# Substitutions in a minibinder against a BIG2 domain-containing protein

The target was a BIG2 domain-containing protein from a Deltaproteobacteria bacterium.

Target sequence: MVPTLLWLALSGLAGCGDNEPPAPDRIALAPSILRVAAGASLEVAASYVGVDHTLTAATDVTWSIGDAVIAMVTPGAAGHATIRGIDAGTTTVTVAGQGIADAFTVTVTGP

Starting binder sequence: SPEEELRELVWRMVRVGVRAMKEIARKGGLSKEREIRRVRRKAAELAKAREVSERARRIESLLEALRRLGAEEIVREFLEYRRRFLAAVRR

Every structure and outcome here came from a computed prediction of the interface, and none was measured at the bench.

## The binder's loop and helices

The first candidate put valine in place of Arg50 in a binder loop. Its predicted engagement with the target faded sharply relative to the starting design, the initial reference. Arginine had hydrogen-bonded to the backbone of target Trp63 and rested against Pro75. Valine kept no stable contact, probably because it lacked both reach and a side-chain hydrogen-bond donor.

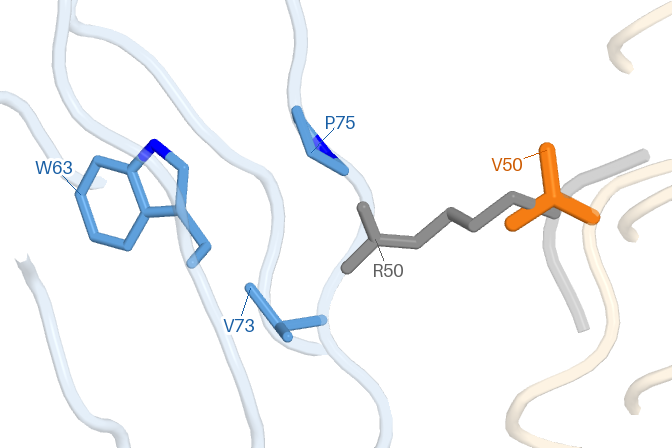
Valine (orange) in place of binder Arg50 (gray), with target Trp63, Val73 and Pro75 in blue. The close-ups each come from a single predicted structure, whose polar contacts are dashed; some don't hold up in repeat predictions, and the text doesn't count them.

Methionine in place of Trp11, on the binder's first helix, was expected to weaken binding greatly. Tryptophan had lain against target Gly39, Met72 and Arg84 and hydrogen-bonded to the Gly85 backbone. The variant could not be placed reliably, suggesting that a flexible chain was a poor substitute for a flat ring.

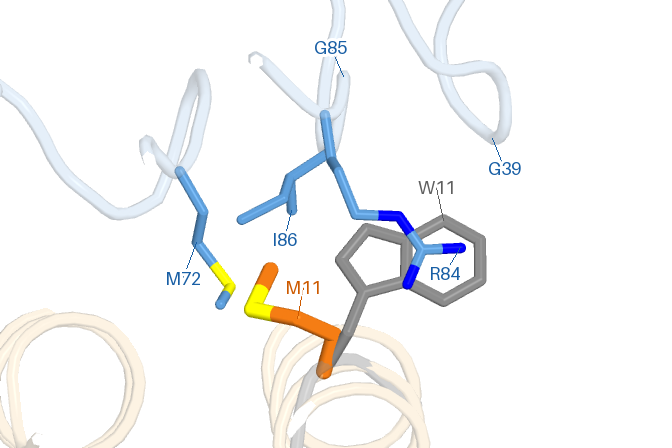
Methionine in place of Trp11, overlaid on the reference pose, with target Gly39, Met72 and Arg84.

The predicted outcome of valine in place of Arg15, on the same helix, was no real change in binding. Valine preserved arginine's contact with target Ile86, so nonpolar contact may have sufficed here. Elsewhere, binder Glu8 lost its salt bridge to target Arg84, and binder Arg50 lost contact with target Pro75. The reference stayed.

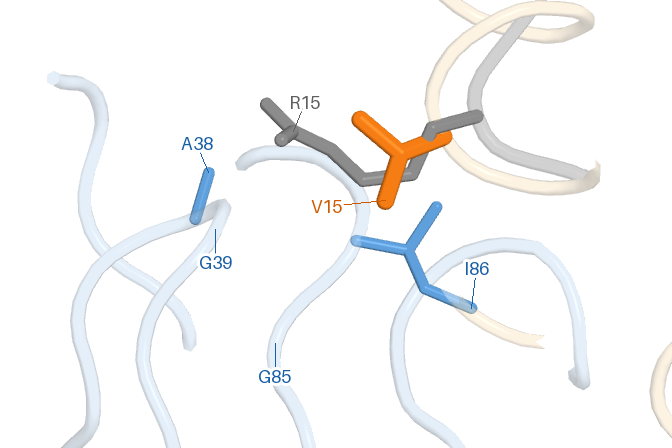
Valine in place of Arg15, with target Gly39, Gly85 and Ile86.

With glutamine in place of Ala43, on the binder's second helix, modelled engagement fell steeply. Alanine had only grazed target Val69, and the variant had no dependable pose. There may have been too little room for a long polar side chain.

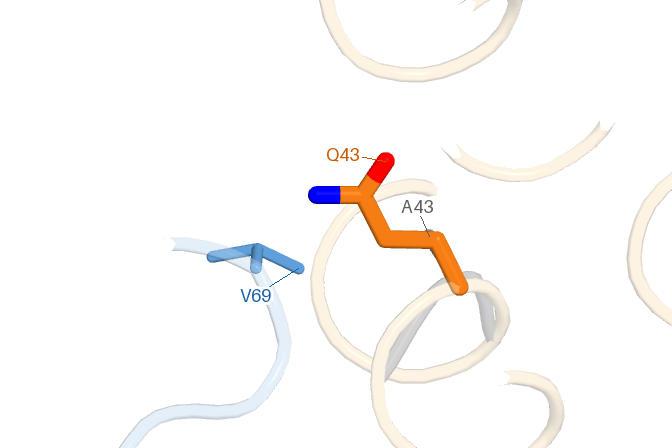
Glutamine in place of Ala43, overlaid on the reference pose, with target Val69.

## Around target Arg84

Aspartate in place of Glu8, on the binder's first helix, was expected to leave binding as it was. The shorter acid kept the salt bridge to target Arg84, while binder Arg15 gained a hydrogen bond to the backbone of target Ile86. Either acid seemed to fit, and Glu8 was retained.

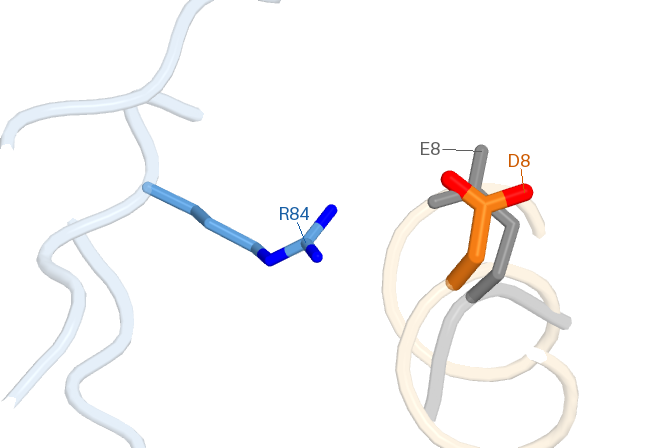
Aspartate in place of Glu8, with target Arg84.

The computed outcome of tyrosine in place of binder Glu8 was a large loss of binding. A bulky neutral ring replaced the acid paired with target Arg84, and no reliable pose emerged. The missing salt bridge was unlikely to be the whole cause, since the Val15 candidate had lost it at no evident cost.

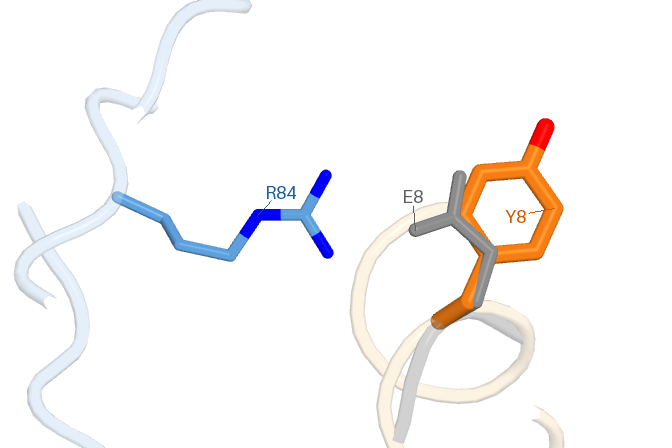
Tyrosine in place of Glu8, overlaid on the reference pose, with target Arg84.

With aspartate in place of binder Trp11, predicted engagement dropped sharply. The ring that had covered target Gly39, Met72 and Arg84 was gone, and the binder's placement became uncertain. Even with an arginine nearby, this patch appeared to need broad nonpolar contact more than a small acid.

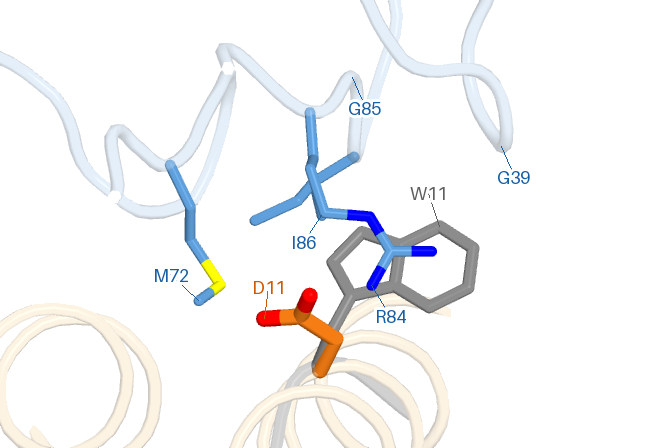
Aspartate in place of Trp11, overlaid on the reference pose, with target Gly39, Met72 and Arg84.

Isoleucine in place of binder Glu8 was expected to weaken binding severely. It could not pair with target Arg84 as glutamate had, and the complex could not be modelled with confidence. Alongside the aspartate and tyrosine results, this suggested a preference for acids over bulky, largely nonpolar groups.

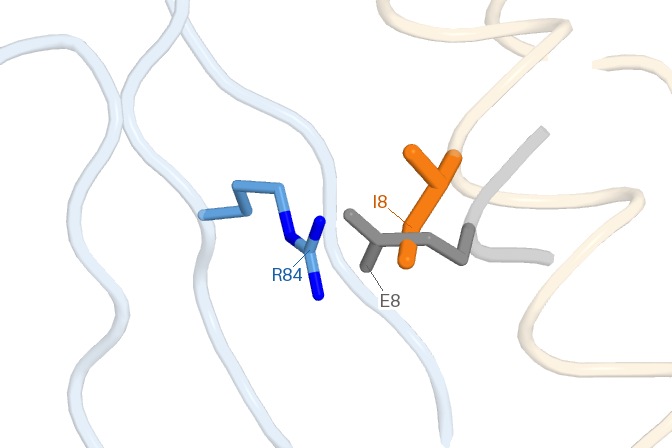
Isoleucine in place of Glu8, with target Arg84.

## The target loops at Asp67, Val69 and Asp87

The modelled outcome of valine in place of binder Ala43 was essentially unchanged binding. Like alanine, valine just brushed target Val69, so a compact nonpolar group seemed tolerable. The binder's Glu8 salt bridge disappeared, as did the contacts of binder Ala47 and Lys48 with target Ala68. The substitution was not kept.

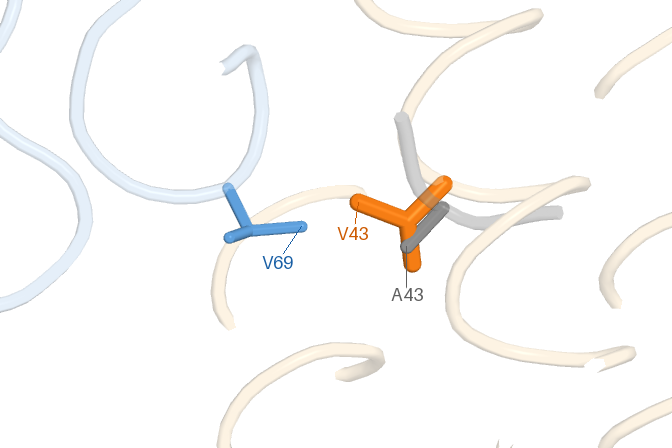
Valine in place of Ala43, with target Val69.

With tyrosine in place of Lys22, on the binder's first helix, predicted engagement faded greatly. Lysine had lain against target Asp87 and formed a salt bridge with it. The variant found no trustworthy pose, plausibly because a neutral ring could not complement that charge.

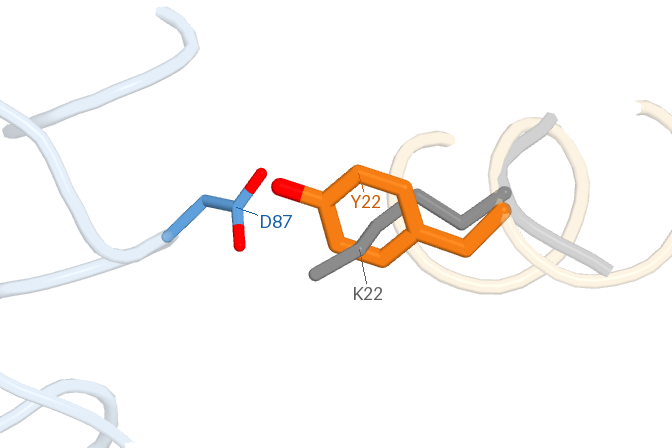
Tyrosine in place of Lys22, overlaid on the reference pose, with target Asp87.

Serine in place of Arg40, on the binder's second helix, was expected to weaken binding substantially. Arginine had combined a salt bridge to target Asp67 with contact against Val69. Short and neutral, serine could presumably supply neither, and the binder's position was left uncertain.

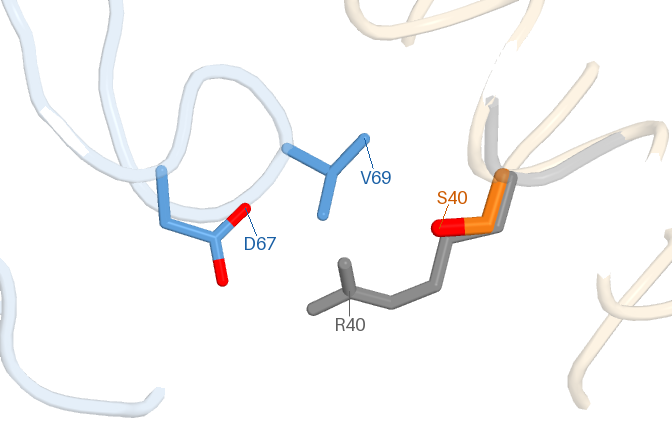
Serine in place of Arg40, overlaid on the reference pose, with target Asp67 and Val69.

The predicted outcome of arginine in place of binder Lys22 was a loss of binding. Both the contact and the salt bridge with target Asp87 survived. Binder Arg15 gained a hydrogen bond to the target Ile86 backbone, while binder Glu8 lost its salt bridge. These changes did not clearly explain the decline, but positive charge alone appeared insufficient.

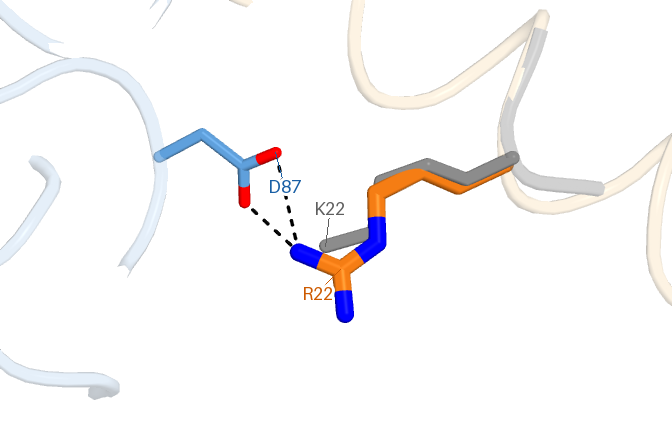
Arginine in place of Lys22, with target Asp87.

## The target strands around Met72 and the neighbouring loop

With phenylalanine in place of binder Trp11, predicted engagement intensified, and this candidate became the reference. Phenylalanine kept the contacts with target Gly39, Met72 and Arg84, gave up the hydrogen bond to Gly85, and settled against Gly85 and Ile86. Binder Arg15 also gained a hydrogen bond to the target Ile86 backbone. The smaller ring may have fitted snugly enough to outweigh the bond it lost.

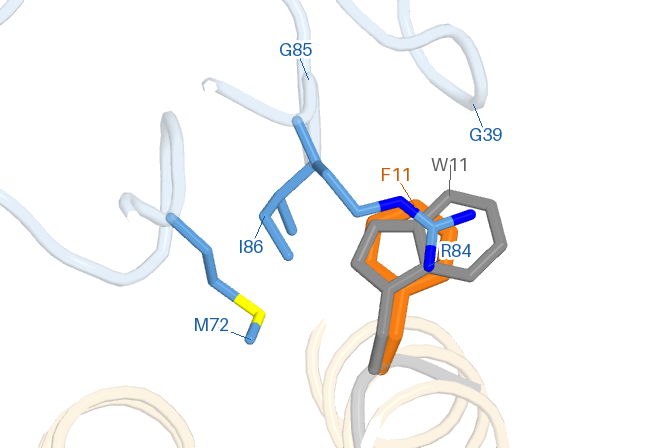
Phenylalanine in place of Trp11, with target Gly39, Met72, Arg84, Gly85 and Ile86.

Arginine in place of Lys48, on the binder's second helix, was expected to leave binding about level with the new reference. It retained lysine's contact with target Ala68 and added a hydrogen bond to the Gly66 backbone. That bond brought no clear benefit, perhaps because it merely replaced bonds to water, and Lys48 stayed.

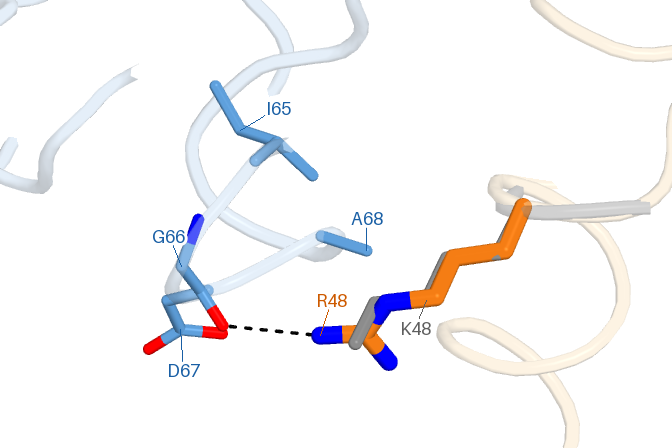
Arginine in place of Lys48, with target Ile65, Gly66, Asp67 and Ala68.

The computed outcome of isoleucine in place of Arg7, on the binder's first helix, was a gain in binding. Both side chains touched target Thr74, but isoleucine may have better suited the threonine's methyl group, or removed an unfavourable charge near target Arg84. Binder Arg15 gained contact with target Gly39, although binder Glu8 lost its salt bridge. The reference now carried Ile7 and Phe11.

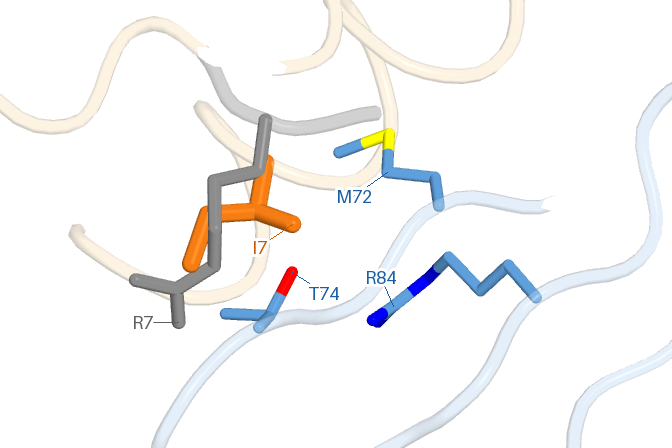
Isoleucine in place of Arg7, with target Met72, Thr74 and Arg84.

## Around target Gly39 and Ile86

With asparagine in place of binder Arg15, modelled engagement fell far below the reference. Arginine had touched target Gly39 and Ile86 and hydrogen-bonded to the Ile86 backbone. The binder now shifted, leaving asparagine only skimming target Thr92 and Ala103. Since valine had been tolerated, albeit in the starting design, asparagine probably offered too little nonpolar surface for Ile86.

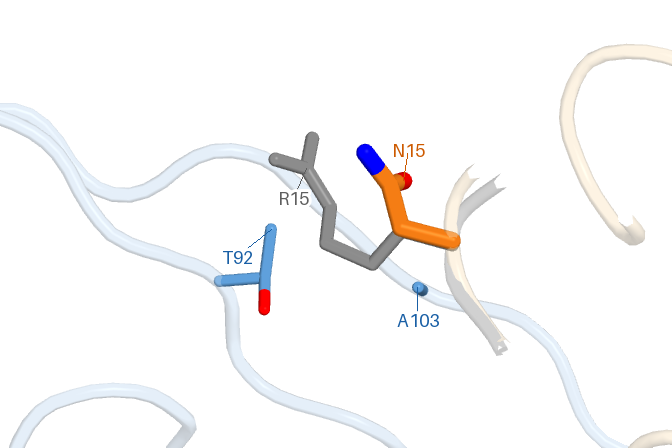
Asparagine in place of Arg15, with the reference binder overlaid on the candidate's pose near target Thr92 and Ala103.

Tyrosine in place of binder Phe11 was expected to leave binding much the same. Its ring still met target Met72, Arg84, Gly85 and Ile86, and it formed hydrogen bonds to the Gly39 and Gly85 backbones. Binder Arg15, however, lost its contact with target Gly39 and its hydrogen bond to Ile86. Gains and losses may have cancelled, and Phe11 remained.

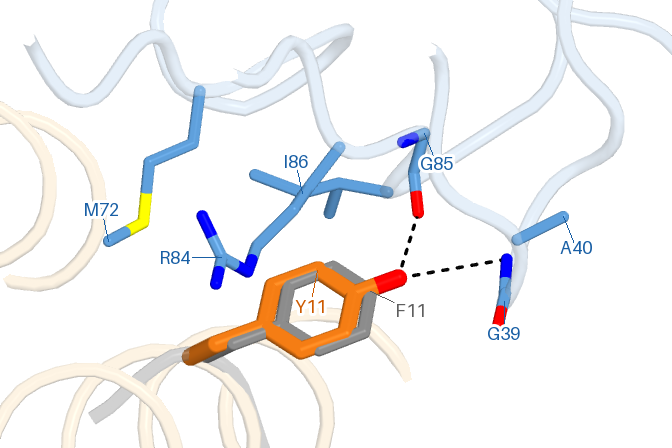
Tyrosine in place of Phe11, with target Gly39, Met72, Arg84, Gly85 and Ile86.

The predicted outcome of isoleucine in place of binder Phe11 was a loss of binding. Isoleucine reached target Met72, Arg84 and Ile86 but missed Gly39 and Gly85. Binder Ile7 gained contact with target Arg84, yet binder Val14 and Arg15 no longer nestled against target Ile86, and Arg15 also left target Gly39. A flat ring seemed better able to cover the backbone exposed at these glycines.

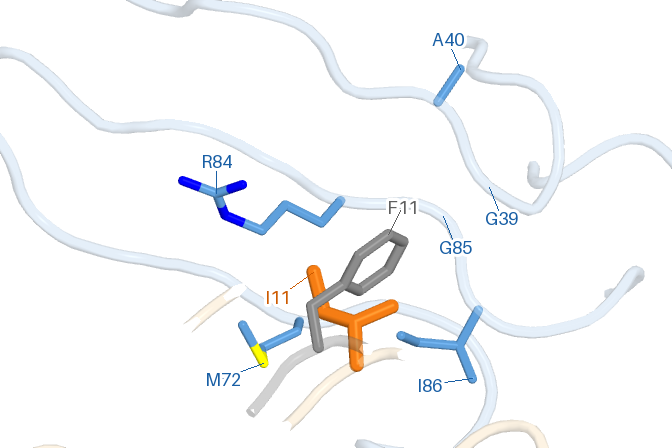
Isoleucine in place of Phe11, with target Gly39, Met72, Arg84, Gly85 and Ile86.

## The second helix opposite target Asp67

With tryptophan in place of binder Arg40, predicted engagement weakened greatly. Tryptophan maintained contact with target Val69 but lost the salt bridge to Asp67. Both a small and a large neutral residue had now fared poorly, pointing to the charge pair as arginine's main contribution.

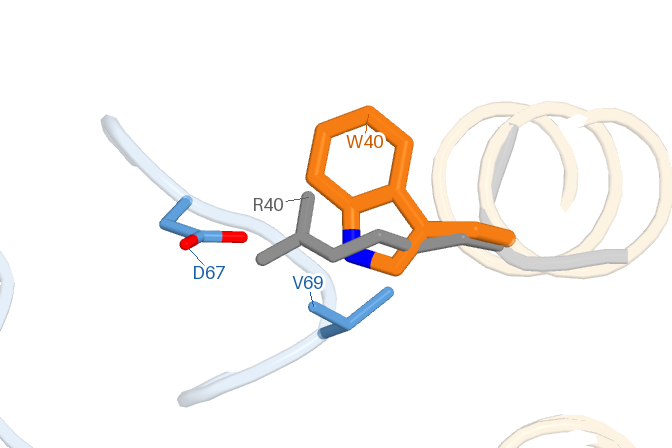
Tryptophan in place of Arg40, with target Asp67 and Val69.

## The whole interface

The best design carried isoleucine in place of Arg7 and phenylalanine in place of Trp11, and its predicted binding was far better than that of the starting design.

Final binder sequence: SPEEELIELVFRMVRVGVRAMKEIARKGGLSKEREIRRVRRKAAELAKAREVSERARRIESLLEALRRLGAEEIVREFLEYRRRFLAAVRR

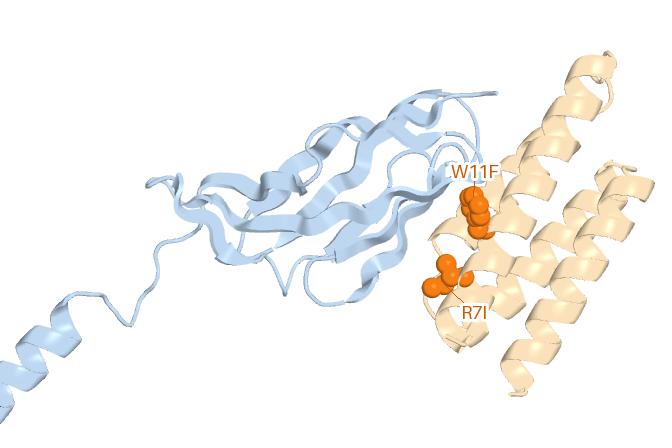
The final complex, with the target pale blue, the binder pale orange, and binder Ile7 and Phe11 as orange spheres.

The predictions favored a nonpolar centre flanked by charged side chains, and this interface was modelled with confidence. Binder position 11 did best with a single aromatic ring, phenylalanine or tyrosine, at the patch formed by target Gly39, Met72, Arg84, Gly85 and Ile86. Position 7 favored isoleucine over arginine against target Thr74, and position 15 appeared to need nonpolar contact with target Ile86, supplied by arginine's stem or, in the starting design, valine. Binder Val14, Val18 and Ala47 added nonpolar contacts but were never varied.

Around that centre, the predictions favored binder Lys22 opposite target Asp87, binder Arg40 opposite target Asp67, and binder Arg50 reaching the target Trp63 backbone. Binder position 8 accepted either acid, although its salt bridge was dispensable. Position 48 accepted lysine or arginine, and position 43 alanine or valine.

The predictions argued against neutral replacements at binder positions 22, 40 and 50, and even against arginine at 22. They also disfavored nonaromatic residues at 11, tyrosine or isoleucine at 8, asparagine at 15 and glutamine at 43. Extra hydrogen bonds did not reliably improve predicted binding, and both gains came from placing smaller, nonpolar side chains against the target's strands.